The starting design is a 66-residue minibinder that lays two helices against an acyl carrier protein from Actinomycetes. Nothing here has been tested at the bench: the structures, like all the effects on binding, are a model's predictions.

The target sequence is: MPAADPSLSTRLRGMSAGERERLLLDVVTECTSSVLGYHDPAELEPDLTFPEAGVDSLTATEIRGRIAARIGVPVPRARFDAGTTLAEAAVILAALVAEAHEASDV

The starting binder is: NSGMTPEERRREEIKAILEPIFEAVANALLYIIHRGLHKRDPEVREIFETLARILKFLDRTLNELA

Modelled complex:
């Protein structure tokens, strides 16, 4: 299937904040492991920072692009800093999704 | 938002100039990598190396402005 998934965007819309963060953590982990070539995504623990996982500015750009395609909202570079962990990224993404949902409902 | 200092506004303006350039350079590098062009063509390798240096500069600059 293509990376874009409109049903994921719809599912996120219907979730509680905690459920959204858990699902988005899975998305972050899968996209990061895929870009970096990890055989076992479980190697990417939630408290790991992206540099500790081996992400640099180029792979970060690819990861953000893949995530944006999956969740249907833009994922700007400026929302993340160098010390962001995978878990913190999920929180930031949940906020981006919530902002996008609010803009649509208005 | 309307409470930005002149220095904060200057930094935001510079970031607005540089962020699209960062994205274009990163995507160009990814295009080359995904097709292995830098491994097959010495001229593309020189282009790749130059763009990689530019991306490092942009990354450092944008992080310092943050």

From the binder's first helix, Phe22, Ala26, Leu29 and Leu30 cover a target patch formed by Ser57, Leu58, Thr61 and Glu62, while Glu23 pairs with target Arg64 and His34 hydrogen-bonds to Glu62. From the second helix, binder Leu55 rests on target Leu58, and Asp59 on Ser57. Both helices meet target Arg77, through salt bridges from Glu19 and Asp59, a hydrogen bond from Asn63, and packing by Phe22 and Leu62. This design is the first baseline, and each variant is compared with the best design so far. Mutations always refer to the binder.

L55Y + D59T is predicted to impair binding. The variant cannot be placed reliably, so only the old contacts offer clues. Tyrosine may be too bulky where Leu55 meets target Leu58, and neutral threonine cannot reproduce Asp59's salt bridge to target Arg77. Either mutation could be responsible.

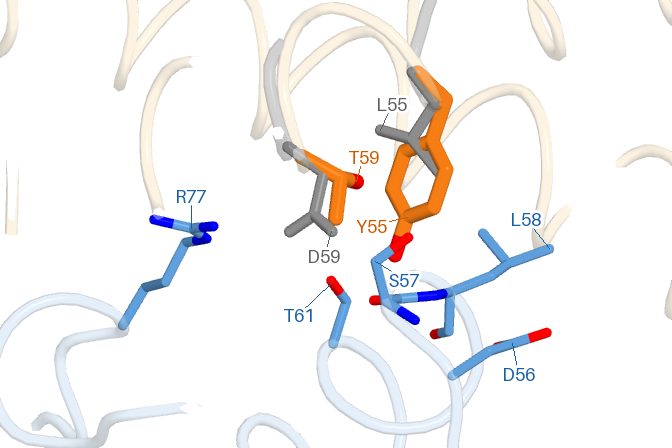
L55Y + D59T overlaid on the baseline pose near target Ser57, Leu58 and Arg77, with old side chains gray, new ones orange and target residues blue. In every panel, a dashed line is a polar contact in that particular model; a bond that most other predictions lack is treated as absent in the text.

F22Y + L29R is predicted to diminish binding, and its position on the target is uncertain. Binder Phe22 lies against target Ser57 and Arg77, where an added hydroxyl might lack room or a partner. Arg29 puts a charge where leucine made a nonpolar contact with target Leu58.

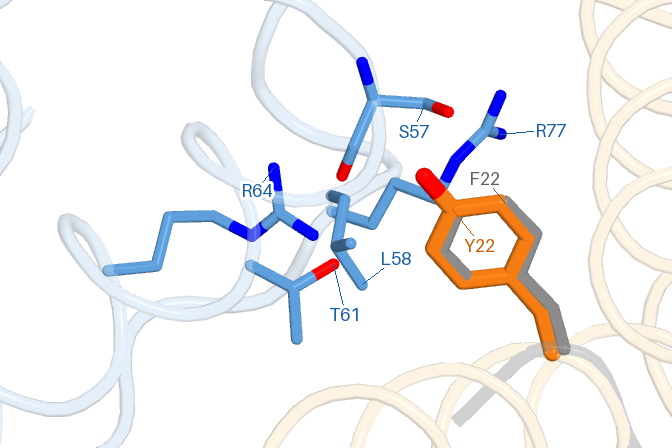
F22Y superimposed on the baseline pose, with target Ser57, Thr61 and Arg77.

With I33M + N63D, binding is predicted to improve. Ile33 only grazed target Leu58, whereas the longer, flexible methionine settles against it. On the second helix, Asp63 turns a hydrogen bond with target Arg77 into a salt bridge. Nearby contacts shift too: binder Glu23 trades target Arg64 for the backbone of Arg77, Asp59 gains a hydrogen bond to Ser57, Glu19 lets go of Arg77, and Leu30 leaves Leu58. Both mutations suit their partners, though their contributions cannot be separated. This design becomes the baseline.

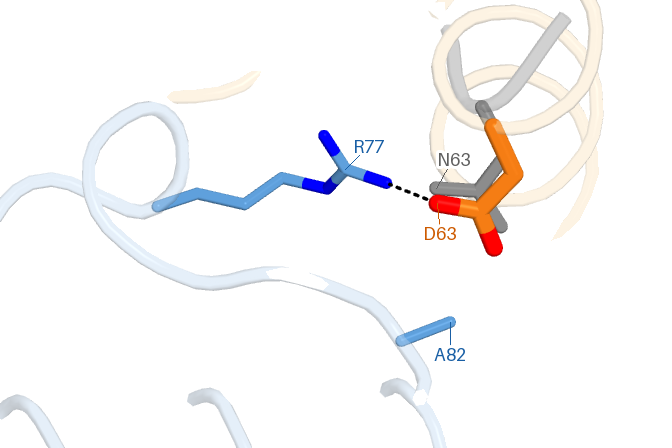
N63D beside target Arg77 and Ala82.

E19P + D59K is predicted to diminish binding sharply, and no dependable pose emerges. Binder Asp59 now bonds to target Ser57 and holds Arg77 by both a salt bridge and a backbone hydrogen bond, so lysine would bring a repelling charge into that network. Glu19 hardly reaches target Ala78, but proline there could distort the first helix.

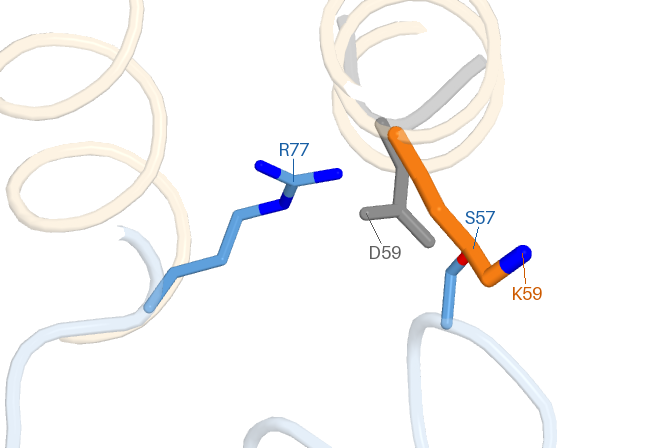
D59K laid over the baseline pose, facing target Ser57 and Arg77.

On its own, E23L is predicted to impair binding severely. Binder Glu23 hydrogen-bonds to the backbone of target Arg77, which a leucine side chain cannot do. The variant has no trustworthy placement to inspect, but this single mutation suggests that the polar link matters.

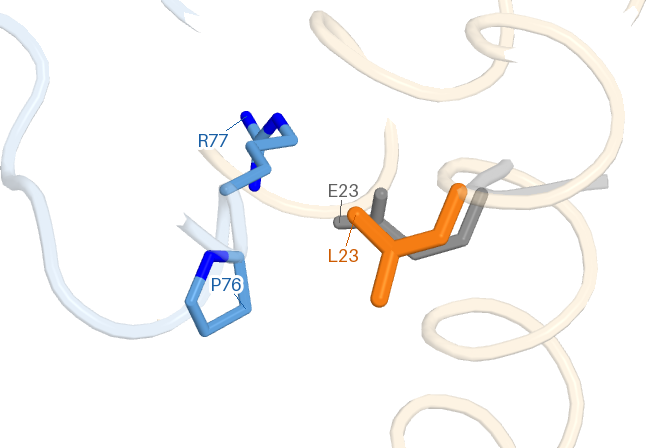
E23L overlaid on the baseline pose near target Pro76 and Arg77.

A26N + L30R is also predicted to diminish binding greatly, leaving the arrangement unresolved. In the baseline, binder Ala26 brushes target Thr61, and Leu30 lies across Thr61 and Glu62. Arginine might seem a natural partner for that glutamate, but together these larger, polar side chains probably crowd the target helix or spoil its nonpolar cover.

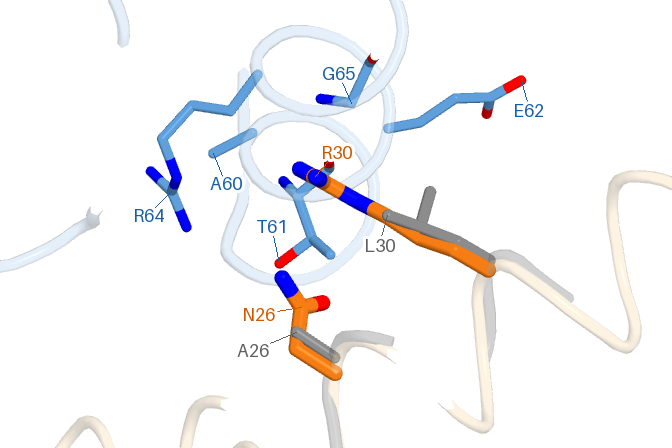
A26N + L30R superimposed on the baseline pose, along target Thr61, Glu62 and Gly65.

Shortening an acid in the first helix, E19D is predicted to boost binding. Old and new side chains alike only skim target Ala78, so the contacts do not explain the gain. Asp19 joins the baseline.

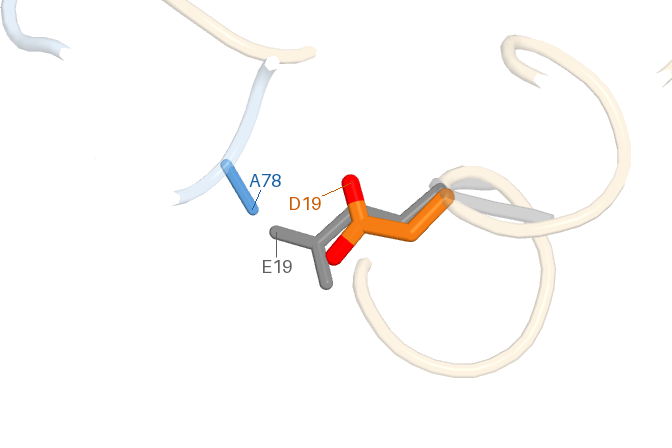
E19D next to target Ala78.

For L30M + F48Y, binding is predicted to be heavily impaired, with no convincing pose. In the current baseline, binder Leu30 fits against target Thr61 and Gly65, and Phe48, in the second helix, against Leu58. Methionine may fit less snugly than branched leucine, or tyrosine may push a hydroxyl into a nonpolar contact.

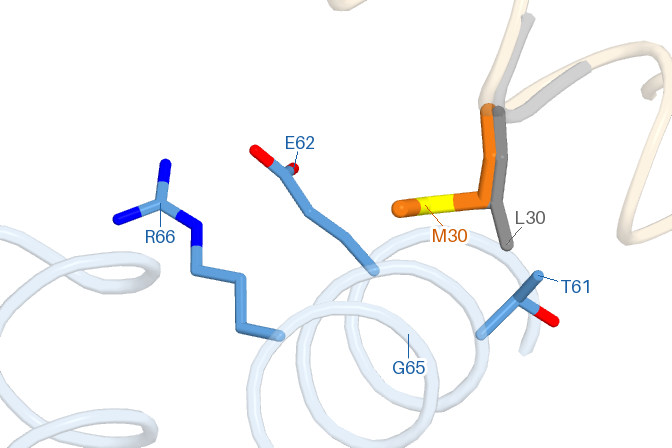
L30M laid over the baseline pose, near target Thr61, Glu62 and Gly65.

D59E + D63E is predicted to diminish binding markedly, and the model cannot settle where the binder sits. Both aspartates form salt bridges with target Arg77, and Asp59 also bonds to Ser57. Glutamate keeps the charge but extends each side chain by a carbon, which suggests that reach matters at one or both positions.

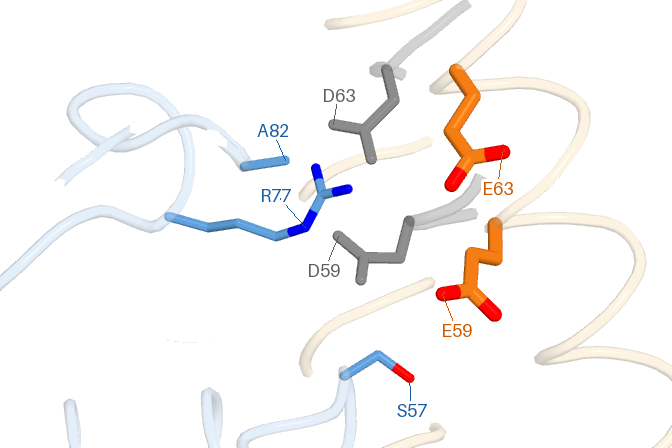
D59E + D63E beside target Ser57, Arg77 and Ala82.

D19N + M33L is predicted to leave binding about the same. Binder Asn19 skims target Ala78 just as the aspartate did. Met33 touches both Leu58 and Glu62 of the target here, while leucine keeps only Glu62. These positions seem to tolerate modest changes, unless the effects cancel. The baseline retains Asp19 and Met33.

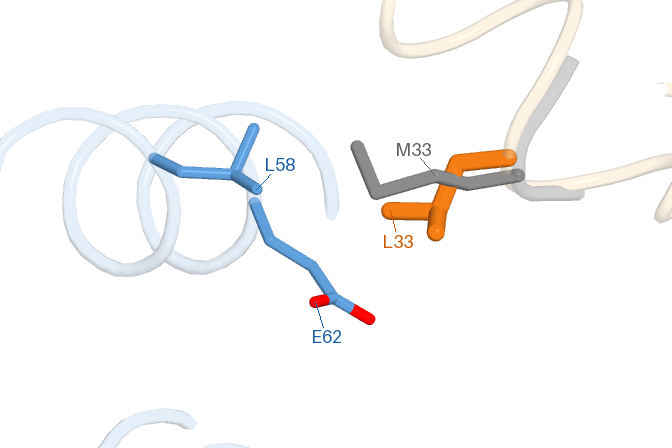
M33L with target Leu58 and Glu62.

A24V + H34E is predicted to improve binding. Neither of these first-helix positions holds a lasting contact with the target before or after, since His34's original bond to target Glu62 is already gone. The interface therefore offers no explanation, and neither mutation can be credited alone. Both are carried forward.

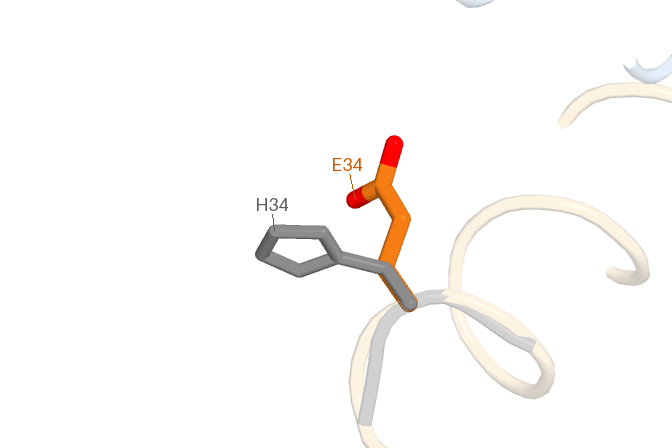
H34E, with no target residue close enough to draw.

Binding is predicted to be greatly diminished by M33W + L62I, for which no reliable complex is found. Binder Met33 rests on target Leu58, where a rigid tryptophan ring may not fit. Leu62 leans on target Arg77, and isoleucine, branching nearer the backbone, would offer a different shape and favor the helix less.

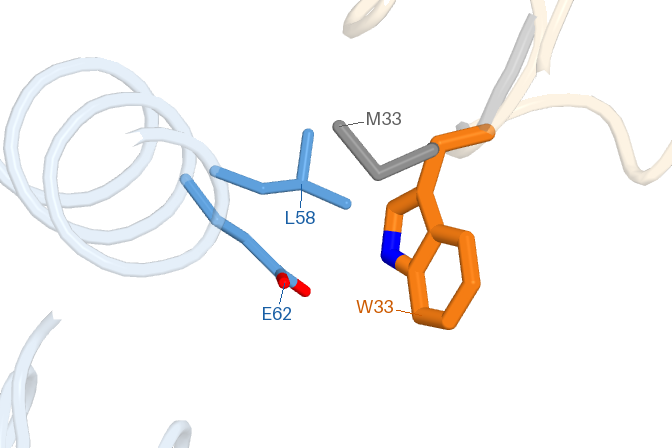
M33W overlaid on the baseline pose, by target Leu58 and Glu62.

L55Q + L62V is predicted to impair binding substantially. Binder Leu55 covered target Ser57 and Leu58, but glutamine leaves them and hydrogen-bonds to Thr61. Val62 still meets target Arg77, and binder Phe22 picks up Arg64. The new contacts apparently do not repay the lost nonpolar packing, though the smaller valine may share the blame.

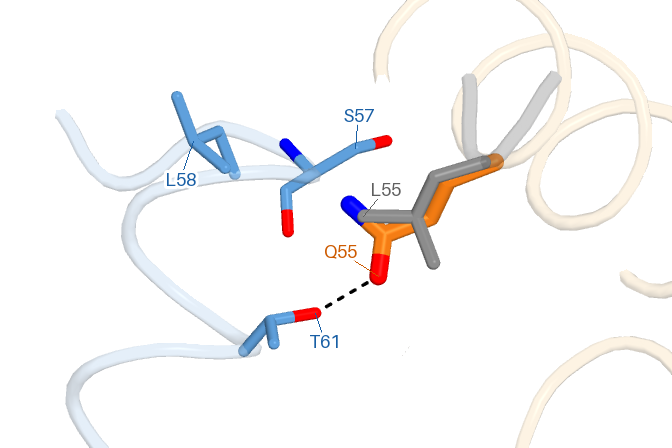
L55Q among target Ser57, Leu58 and Thr61.

Replacing two acids with their amides, E23Q + D63N is predicted to diminish binding steeply. Binder Glu23 lay against target Pro76 and bonded to the backbone of Arg77, whereas Gln23 keeps no stable contact. Asn63 falls back from a salt bridge with Arg77 to a hydrogen bond. Along with E23L, this suggests that the region prefers charged acids to neutral side chains of similar size.

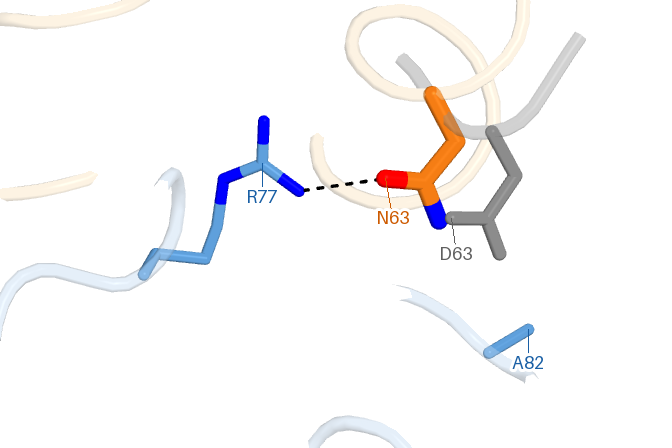
D63N facing target Arg77 and Ala82.

A26L + D59R is predicted to impair binding drastically, and its placement is unclear. Leucine needs much more room than binder Ala26 takes beside target Thr61. Arg59 would confront target Arg77 with a like charge, in place of the aspartate that holds both it and Ser57. Every design that replaces Asp59 fares worse, although each also carries another mutation.

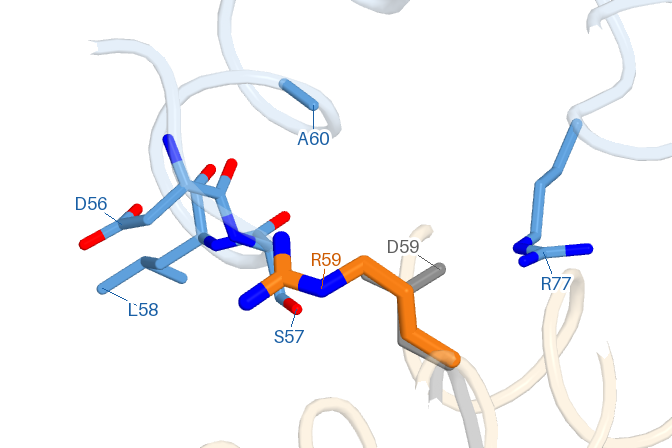
D59R superimposed on the baseline pose, near target Asp56, Ser57 and Arg77.

T5S is predicted to make no appreciable difference to binding. The residue lies in a loop near the binder's N-terminus and has no persistent target contact in either form. Binder Met33 picks up a contact with target Glu62, without evident benefit, and Thr5 stays.

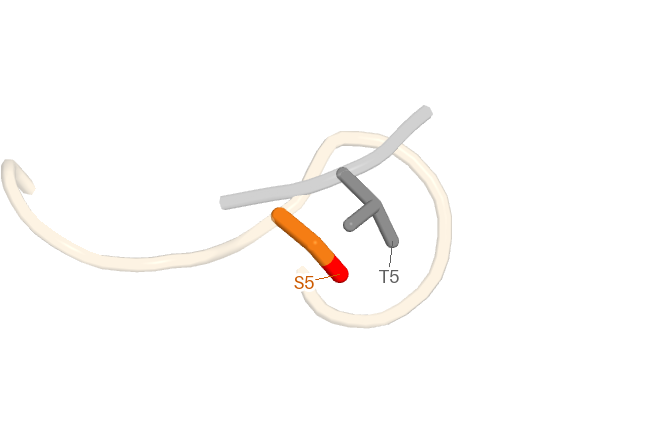
T5S, with no target residue within drawing range.

The best design overall is the baseline carrying E19D + A24V + I33M + H34E + N63D. It is predicted to bind far better than the starting design, and its interface is modelled with confidence.

Its sequence is: NSGMTPEERRREEIKAILDPIFEVVANALLYIMERGLHKRDPEVREIFETLARILKFLDRTLDELA

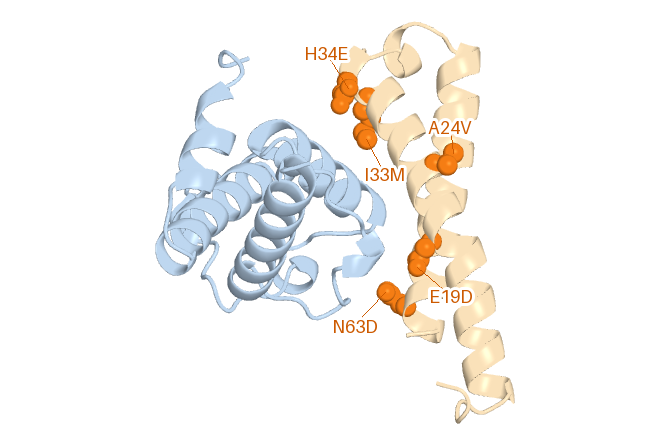
The final complex, with the target pale blue, the binder pale orange and side chains that differ from the start as orange spheres.

The predictions favor a binder that surrounds target Arg77 with well-placed acids and nonpolar support. That means short aspartates at binder positions 59 and 63 for the salt bridges, with Asp59 also bonding to target Ser57, and glutamate at 23 to reach target Pro76 and the Arg77 backbone. Binder Phe22 and Leu62 pack against the arginine. Along the neighboring target helix, the predictions favor medium-sized hydrophobic side chains: Leu55 over Ser57 and Leu58, Met33 on Leu58, and Leu30 on Thr61, with a small alanine kept at 26. Binder Asp19 and the Val24 and Glu34 pair are favored for reasons the contacts do not reveal.

The changes to avoid are positive charges facing target Arg77, neutralized acids at binder positions 23, 59 and 63, lengthened aspartates at 59 and 63, and bulky or polar groups against target Leu58 and Thr61. Most of these cautions rest on paired mutations, so the best-supported single lesson is to keep binder Glu23.